User: What surface does this minibinder cover on its target, a YCII-related domain-containing protein from an unclassified Caulobacter?

Target: MKYILMMQYPAAGGDVPSMDQWPQAAVQAHMEHLRLFREEFTTSGEMIVTHALAGPDDARFVRARQGAAPEVTDGPFPETKEFLAGYVIVDVDTAERAYYAASRWSEGPGPDGAPLNLPVEVRRIMWASGEDM

Starting binder: DEKKELFERIINIAFRVYNALQRGEDFDDPEERAVLRAIPPSFDPSDPYFFFDFFFAVFFYADILLDRLDR

Co-folded model of the target and the binder:
Amino acid sequence: MKYILMMQYPAAGGDVPSMDQWPQAAVQAHMEHLRLFREEFTTSGEMIVTHALAGPDDARFVRARQGAAPEVTDGPFPETKEFLAGYVIVDVDTAERAYYAASRWSEGPGPDGAPLNLPVEVRRIMWASGEDM
Amino acid sequence: DEKKELFERIINIAFRVYNALQRGEDFDDPEERAVLRAIPPSFDPSDPYFFFDFFFAVFFYADILLDRLDR
């Protein structure tokens, strides 16, 4: 069963400062945690893909227009203050295994070295084109 | 241990490159140039998200190198 795990940037003005403001040692510890997370699930054969998304300044919304060029607008809707930072796709035997993977990612150390415990959205992938056997 | 030490070294090099880019300085160190060449040339140091974009590009570069050590 394939699951997508999604993490947002922490909300602007929240308790967690942007990573560019962290001590270098804290950034290194966080990156090491991500390396170990990827290694664990790559070694088990459960890791399908990990993608980090570019910062949201270049994000666009595109809407088709009948008989005209598409409408292209900047950024997400104003009511959403969180932007997708990255995602992981895992192929696991149970939903609980996907939750475990998400929890491992969620607990990455923050600017003071304590686990961030950031929320990770977990959704089952029902259908994916281009999957071959 | 070897993988952790190599990874830490790559992240340390990335911090030196990042700081030099923020100051508009040139690189003479071959390792710094290698890190810079591994990331997309379209990166804009004035972008408010440059830190994330740069360091995650370096993360995936390092991940590829470490994976090759297992082969």
């Amino acid at each position: 069963m394939k699951y997508i795990l999604m993490m947002q940037y922490p909300a602007a003005g929240g308790d967690v400062p942007s990573m560019d403001q962290w001590p270098q040692a804290a950034v290194q510890a966080h990156m090491e945690h991500l390396r170990l997370f990827r290694e664990e699930f790559t070694t088990s054969g459960e890791m399908i893909v990990t993608h980090a998304l570019a910062g949201p300044d270049d994000a666009r919304f595109v809407r088709a227009r009948q008989g005209a060029a598409p409408e292209v607008t900047d950024g997400p809707f104003p009511e959403t203050k969180e932007f997708l930072a990255g995602y992981v796709i895992v192929d696991v035997d149970t939903a609980e295994r996907a939750y475990y993977a998400a929890s491992r990612w969620s607990e990455g150390p923050g600017p003071d070295g304590a686990p961030l415990n950031l929320p990770v959205e977990v959704r089952r992938i029902m259908w994916a084109s281009g999957e071959d056997m | 241990d070897e993988k952790k030490e190599l990874f830490e070294r790559i992240i340390n090099i990335a911090f030196r490159v990042y700081n030099a880019l923020q100051r508009g300085e040139d690189f003479d160190d071959p390792e710094e140039r290698a890190v810079l060449r591994a990331i997309p040339p379209s990166f804009d140091p004035s972008d408010p998200y440059f830190f994330f974009d740069f360091f995650f590009a370096v993360f995936f570069y390092a991940d590829i190198l470490l994976d090759r050590l297992d082969r």

Advisor: Its first and third helices cover a helical face of the target and the neighbouring strands and loops. Every structure and outcome here is computed, and none is measured.

User: Does the binder swap D26E, together with D47S, favour or disfavour binding?

Advisor: The pair is predicted to favour it, making this the best design so far. Binder Asp47 sits near the target's like-charged Asp57, whereas Ser47 hydrogen-bonds to it. That plausibly relieves repulsion, and binder position 26 makes no lasting contact, but neither swap is tested alone.

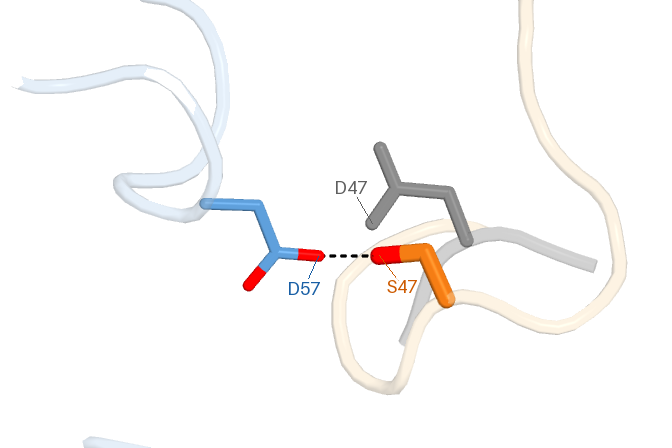
D47S beside target Asp57, with the old side chain gray, the new one orange and the target's residues blue. Only one of the repeated predictions is pictured each time, with dashes for its possible hydrogen bonds; the text goes by what most predictions agree on, which may be fewer bonds.

User: Is I11T with F15Q beneficial, detrimental or neutral?

Advisor: Strongly detrimental, as predicted. Binder Ile11 rests on target Gln28, and binder Phe15 on target Gln24 and Val27. The polar replacements may remove needed packing, but this design has no reliable placement to inspect.

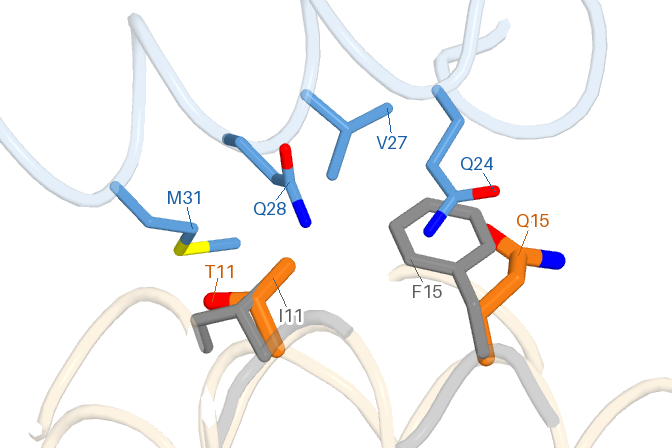
F15Q and I11T with target Gln24, Val27, Gln28 and Met31.

User: What happens to binding with P48V, F55Q and F60M?

Advisor: Predicted binding deteriorates sharply. Beforehand, binder Pro48 meets target Ala12, binder Phe55 grazes target Val27 and Met31, and binder Phe60 covers target Ala52. The new complex is too uncertain to show which change matters.

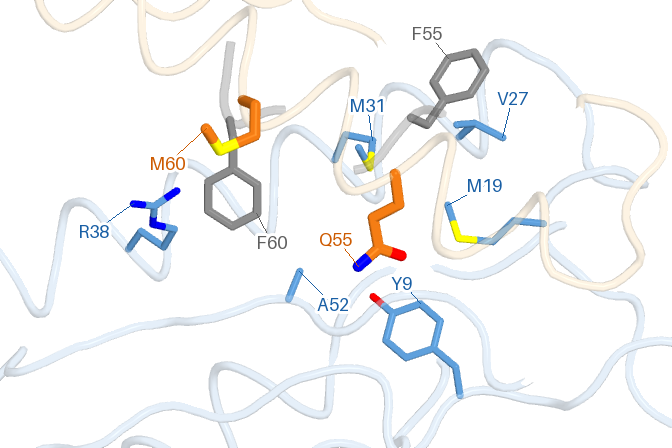
F55Q and F60M, laid onto the earlier design's pose, near target Val27, Met31 and Ala52.

User: Which way does binding move with N12T and F51I?

Advisor: Steeply downward, in the prediction. Binder Thr12 keeps a hydrogen bond to target Gln28 but loses the one to Gln24. Binder Ile51 still meets target Met19 and Asp20, but seems too short to reach Val27 as the ring does.

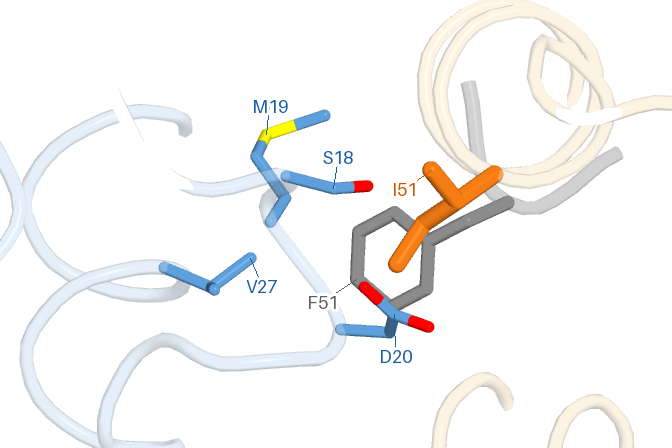
F51I with target Met19, Asp20 and Val27.

User: Following N12D, F52Y and D63E, how does the binder compare with the best design so far?

Advisor: It is predicted to bind better, so all three swaps carry forward. Binder Tyr52 keeps the ring contacts with target Tyr9 and Phe83 and adds hydrogen bonds to the backbone of target Pro10 and Met19. Binder Asp12 retains the bond to target Gln24, and binder Glu63 the salt bridge to target Arg38. The new hydroxyl may help, though its share cannot be separated.

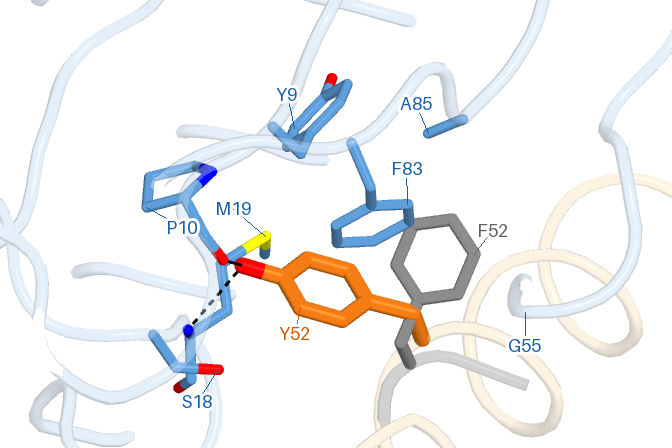
F52Y with target Tyr9, Pro10, Met19 and Phe83.

User: With F7V, S47Q and Y52R, is binding tightened or loosened?

Advisor: Loosened, as modelled. Binder Phe7 spans target Met31, Glu32 and Arg35, while the smaller valine reaches only Met31. Binder Gln47 loses the hydrogen bond to target Asp57, and binder Arg52 shifts its backbone partners to target Leu53 and Ala85.

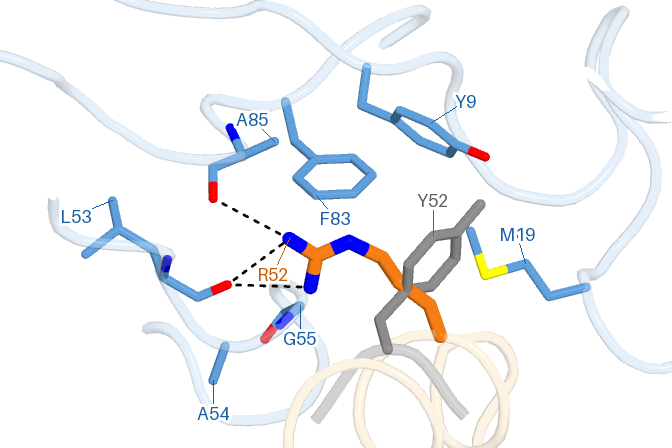
Y52R with target Tyr9, Leu53, Phe83 and Ala85.

User: Do Y18A, Y49A and D53E favour or disfavour binding?

Advisor: They strongly disfavour predicted binding. Binder Tyr49 lies across target Gly55, Pro56, Asp57 and Phe83, a surface alanine can hardly cover. Binder Tyr18 has little contact to lose, and binder Glu53 keeps the bond to target Gly55, so the missing Tyr49 ring is a likely contributor.

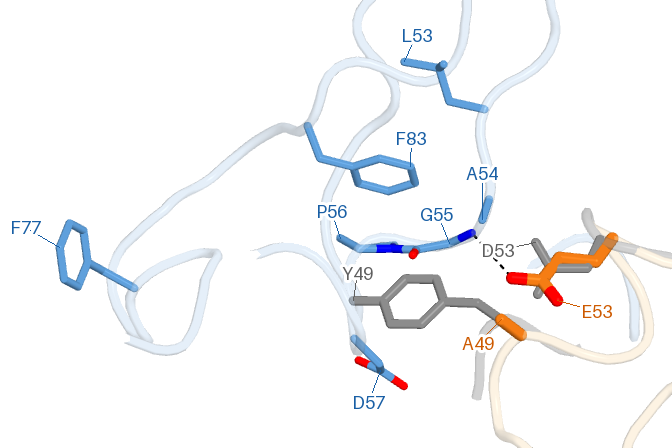
Y49A and D53E with target Gly55, Pro56, Asp57 and Phe83.

User: Which label fits Y52R with F55M: beneficial, detrimental or neutral?

Advisor: About neutral in the prediction, so neither is kept. Binder Arg52 still meets target Phe83, and its bonds to the backbone of target Leu53 and Ala85 may compensate for those tyrosine makes. Binder position 55 only brushes the target with either residue.

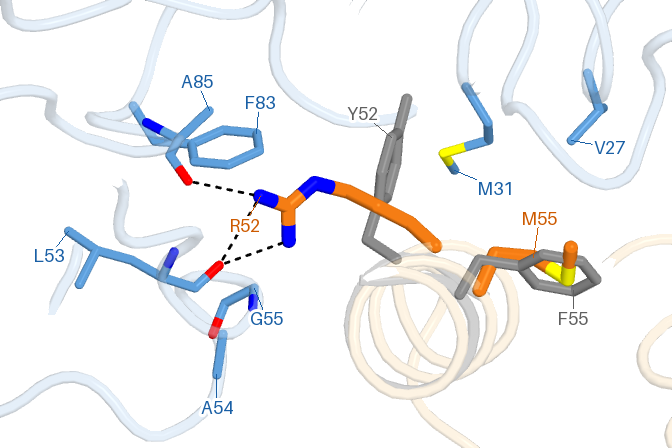
Y52R and F55M with target Val27, Met31, Leu53 and Ala85.

User: What happens when the binder carries F7R, I11Q and D12K?

Advisor: Binding is expected to deteriorate greatly. Binder Arg7 replaces a well-seated ring with a positive charge beside target Arg35, probably repelling it. Binder Gln11 still meets target Gln28, but binder Lys12 loses the bond to target Gln24.

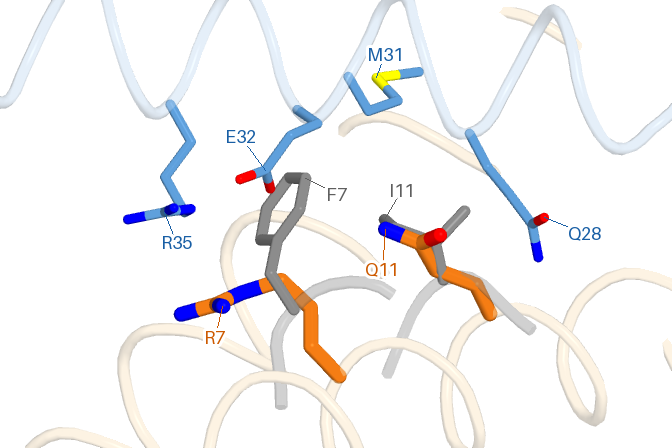
F7R and I11Q with target Gln28, Met31, Glu32 and Arg35.

User: In which direction do F15Y and F59L move binding?

Advisor: Downward, as computed. Binder Phe59 stretches over target Met31, Leu34, Arg35 and Arg38, while leucine meets only Leu34. Binder Tyr15 keeps the old contacts, so reduced coverage at 59 seems the likelier cause.

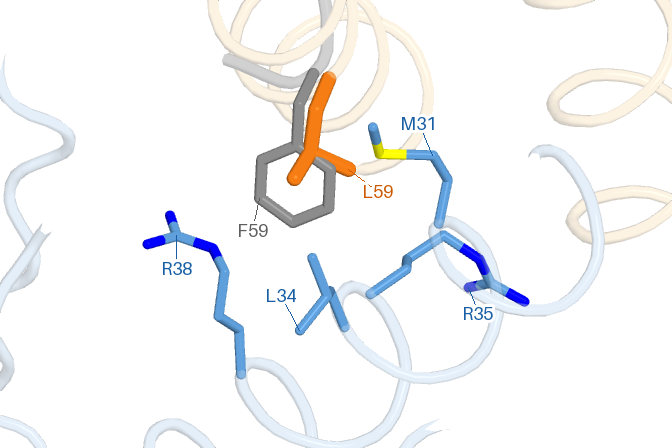
F59L with target Met31, Leu34, Arg35 and Arg38.

User: How does a design with F43L and Y52R compare with the best so far?

Advisor: It is predicted to bind comparably and is not adopted. Binder position 43 has no stable contact either way. Binder Arg52 again bonds to the backbone of target Leu53 and Ala85 instead of Pro10 and Met19, suggesting that this site accepts either arrangement.

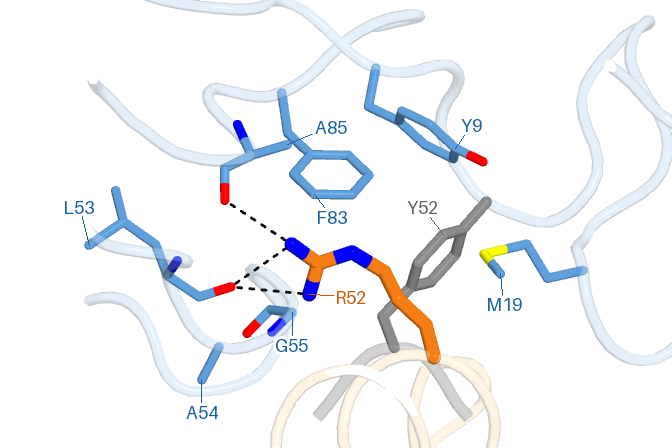
Y52R with target Met19, Leu53, Phe83 and Ala85.

User: Do D12Q, F15L and F59Y tighten or loosen binding?

Advisor: They loosen it, by the prediction. Binder Gln12 loses the bond to target Gln24, while binder Leu15 keeps its neighbours. Binder Tyr59 gains a backbone bond to target Leu34 but leaves Arg35 and Arg38, perhaps a poor trade.

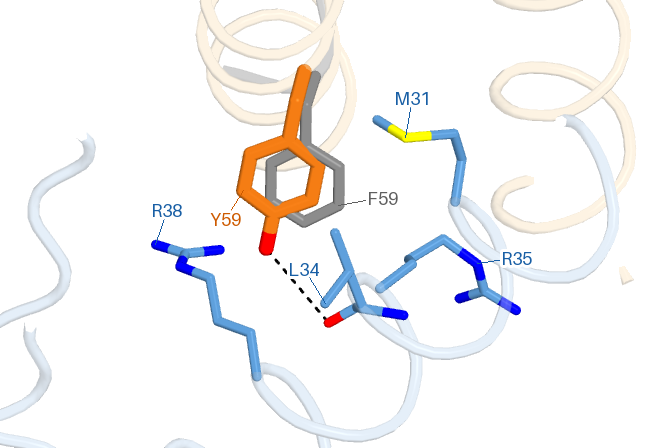
F59Y with target Met31, Leu34, Arg35 and Arg38.

User: Is binding favoured or disfavoured by F51L with D53V?

Advisor: Heavily disfavoured, as modelled. Binder Leu51, like isoleucine, loses target Val27. The side chain of binder Val53 cannot replace aspartate's hydrogen bond to the backbone of target Gly55. Either loss could matter.

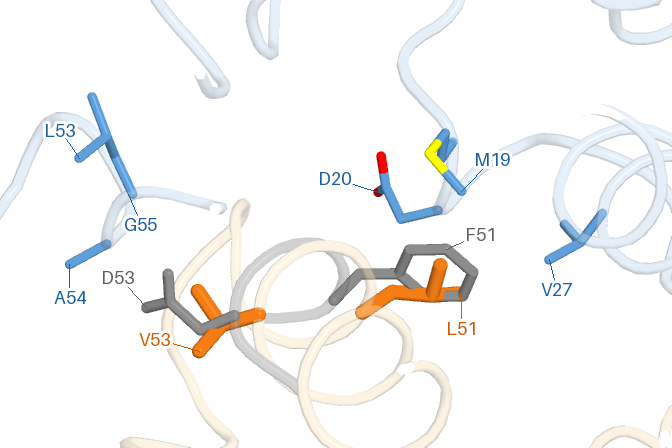
F51L and D53V with target Met19, Asp20, Val27 and Gly55.

User: Would you call Y49R with F60L beneficial, detrimental or neutral?

Advisor: Detrimental to predicted binding. Binder Arg49 gives up tyrosine's broad loop contact for a salt bridge with target Asp58, and binder Leu60 loses target Thr50 and Ala52. Binder Ser47 also loses its bond to target Asp57. The new charge pair apparently cannot cover these losses.

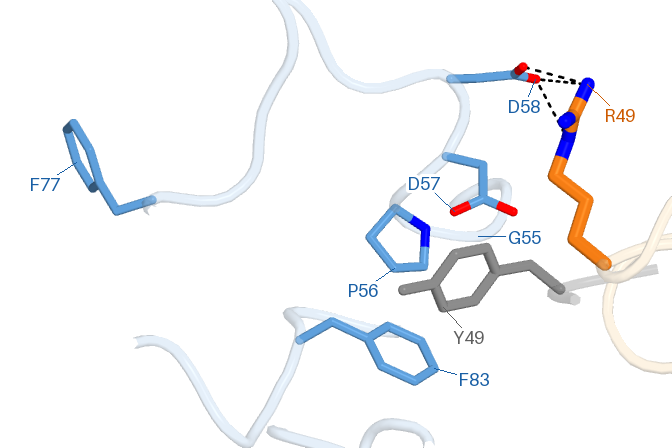
Y49R with target Gly55, Pro56, Asp57 and Asp58.

User: What becomes of binding with I11L, F15N and Y52A?

Advisor: It is predicted to deteriorate severely. Binder Ala52 loses all of tyrosine's packing and backbone bonds, and binder Asn15 loses target Val27. Binder Leu11 newly reaches target Met31, which seemingly falls well short of compensating.

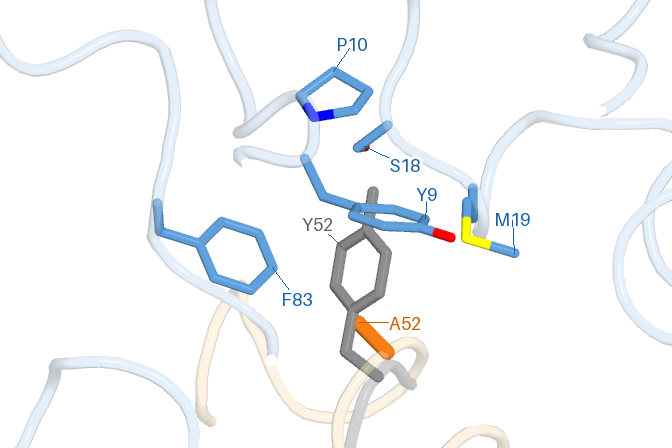
Y52A with target Tyr9, Pro10, Met19 and Phe83.

User: For F15L with Y49F, what is the direction of any change?

Advisor: Downward, in the prediction. Binder Phe49 keeps target Gly55 and Pro56 and gains Tyr9, but loses Asp57 and Phe83. Binder Leu15 keeps its partners, although nearby Asp12 loses its bond to target Gln24. The contacts do not single out either swap.

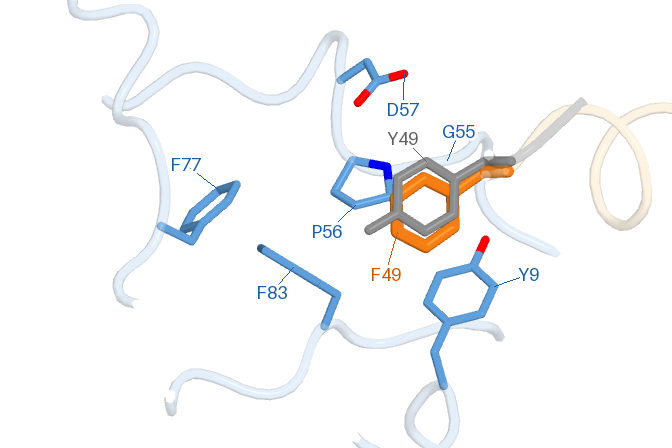
Y49F with target Tyr9, Pro56, Asp57 and Phe83.

User: After K4E, F15L and E63N, how does the design compare with the best so far?

Advisor: It is expected to bind worse. Binder Glu4 replaces a lightly touching lysine with a negative charge near target Glu32, and binder Leu15 here loses target Val27. Binder Asn63 exchanges the salt bridge to target Arg38 for a hydrogen bond, though binder Asp67 takes over the charge pairing.

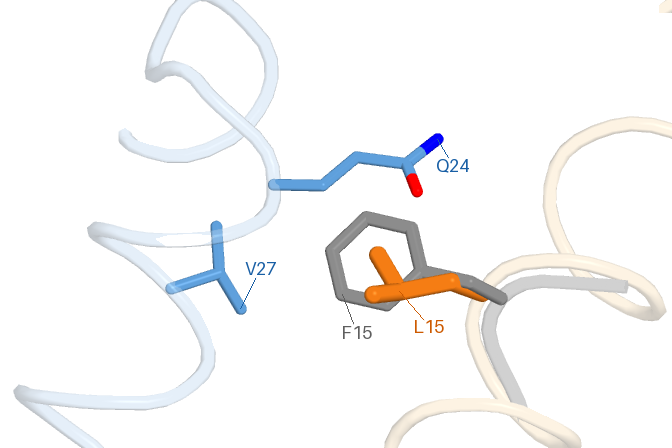
F15L with target Gln24 and Val27.

User: Is binding tighter or looser with F7Y, F51I and D53Y?

Advisor: Far looser, as predicted, with no dependable binding position. The swaps alter two rings that lie on the target's helical face and replace binder Asp53, which bonds to target Gly55. Tyrosine might crowd that loop, but there are no trustworthy contacts to check.

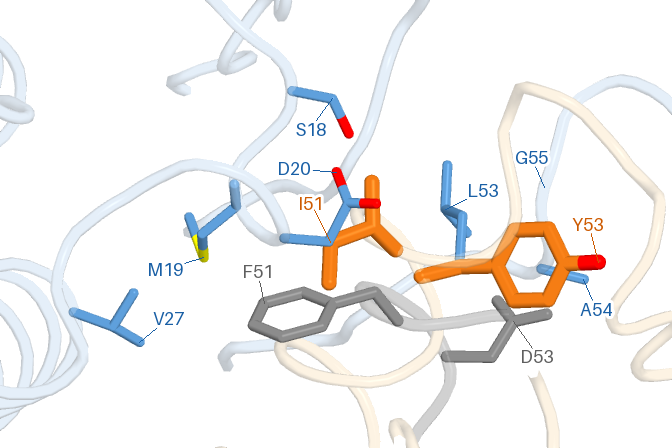
D53Y and F51I with target Met19, Val27, Ala54 and Gly55.

User: Does F51D with Y52F favour or disfavour binding?

Advisor: It disfavours predicted binding. Binder Asp51 gains a backbone bond to target Met19, but loses Val27 and sits near the target's like-charged Asp20. Binder Phe52, lacking the hydroxyl, loses tyrosine's backbone bonds.

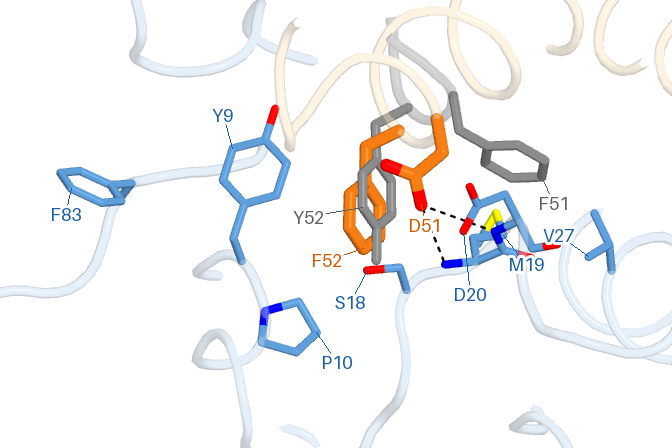
Y52F and F51D with target Tyr9, Pro10, Met19, Asp20 and Val27.

User: Which design is best overall?

Advisor: The one carrying N12D, D26E, D47S, F52Y and D63E. It is predicted to bind better than the start, with a confidently modelled interface.

Final binder: DEKKELFERIIDIAFRVYNALQRGEEFDDPEERAVLRAIPPSFDPSSPYFFYDFFFAVFFYAEILLDRLDR

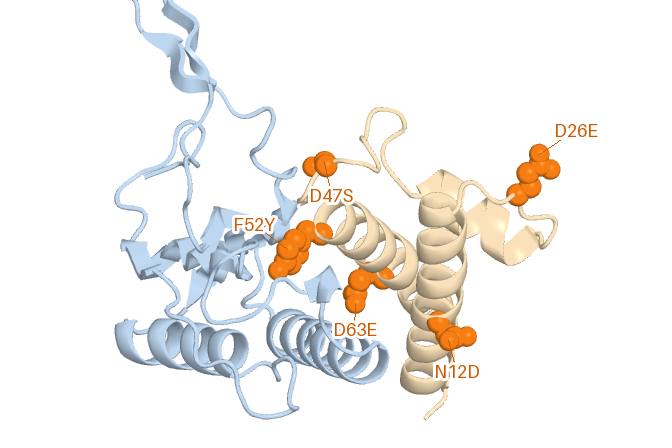
The final complex, with the target pale blue, the binder pale orange and the side chains that differ from the start as orange spheres.

User: What does this target want from a binder?

Advisor: The predictions favour broad aromatic coverage, though grouped swaps make each position's role an inference. Binder Phe7, Phe15, Phe51 and Phe59 cover the target's helical face, binder Phe56 and Phe60 reach its strands, and binder Tyr49 lies over the loop around target Pro56. At binder position 52, they favour a large side chain that both packs and hydrogen-bonds to backbone: tyrosine, with arginine about level.

Around these, they favour matched polar partners: binder Ser47 for target Asp57, binder Asp53 for the backbone of target Gly55, binder Asp12 for target Gln24, and an acid at binder position 63 for target Arg38. They argue against shrinking the interface rings and against placing like charges near target Asp20, Glu32, Arg35 or Asp57.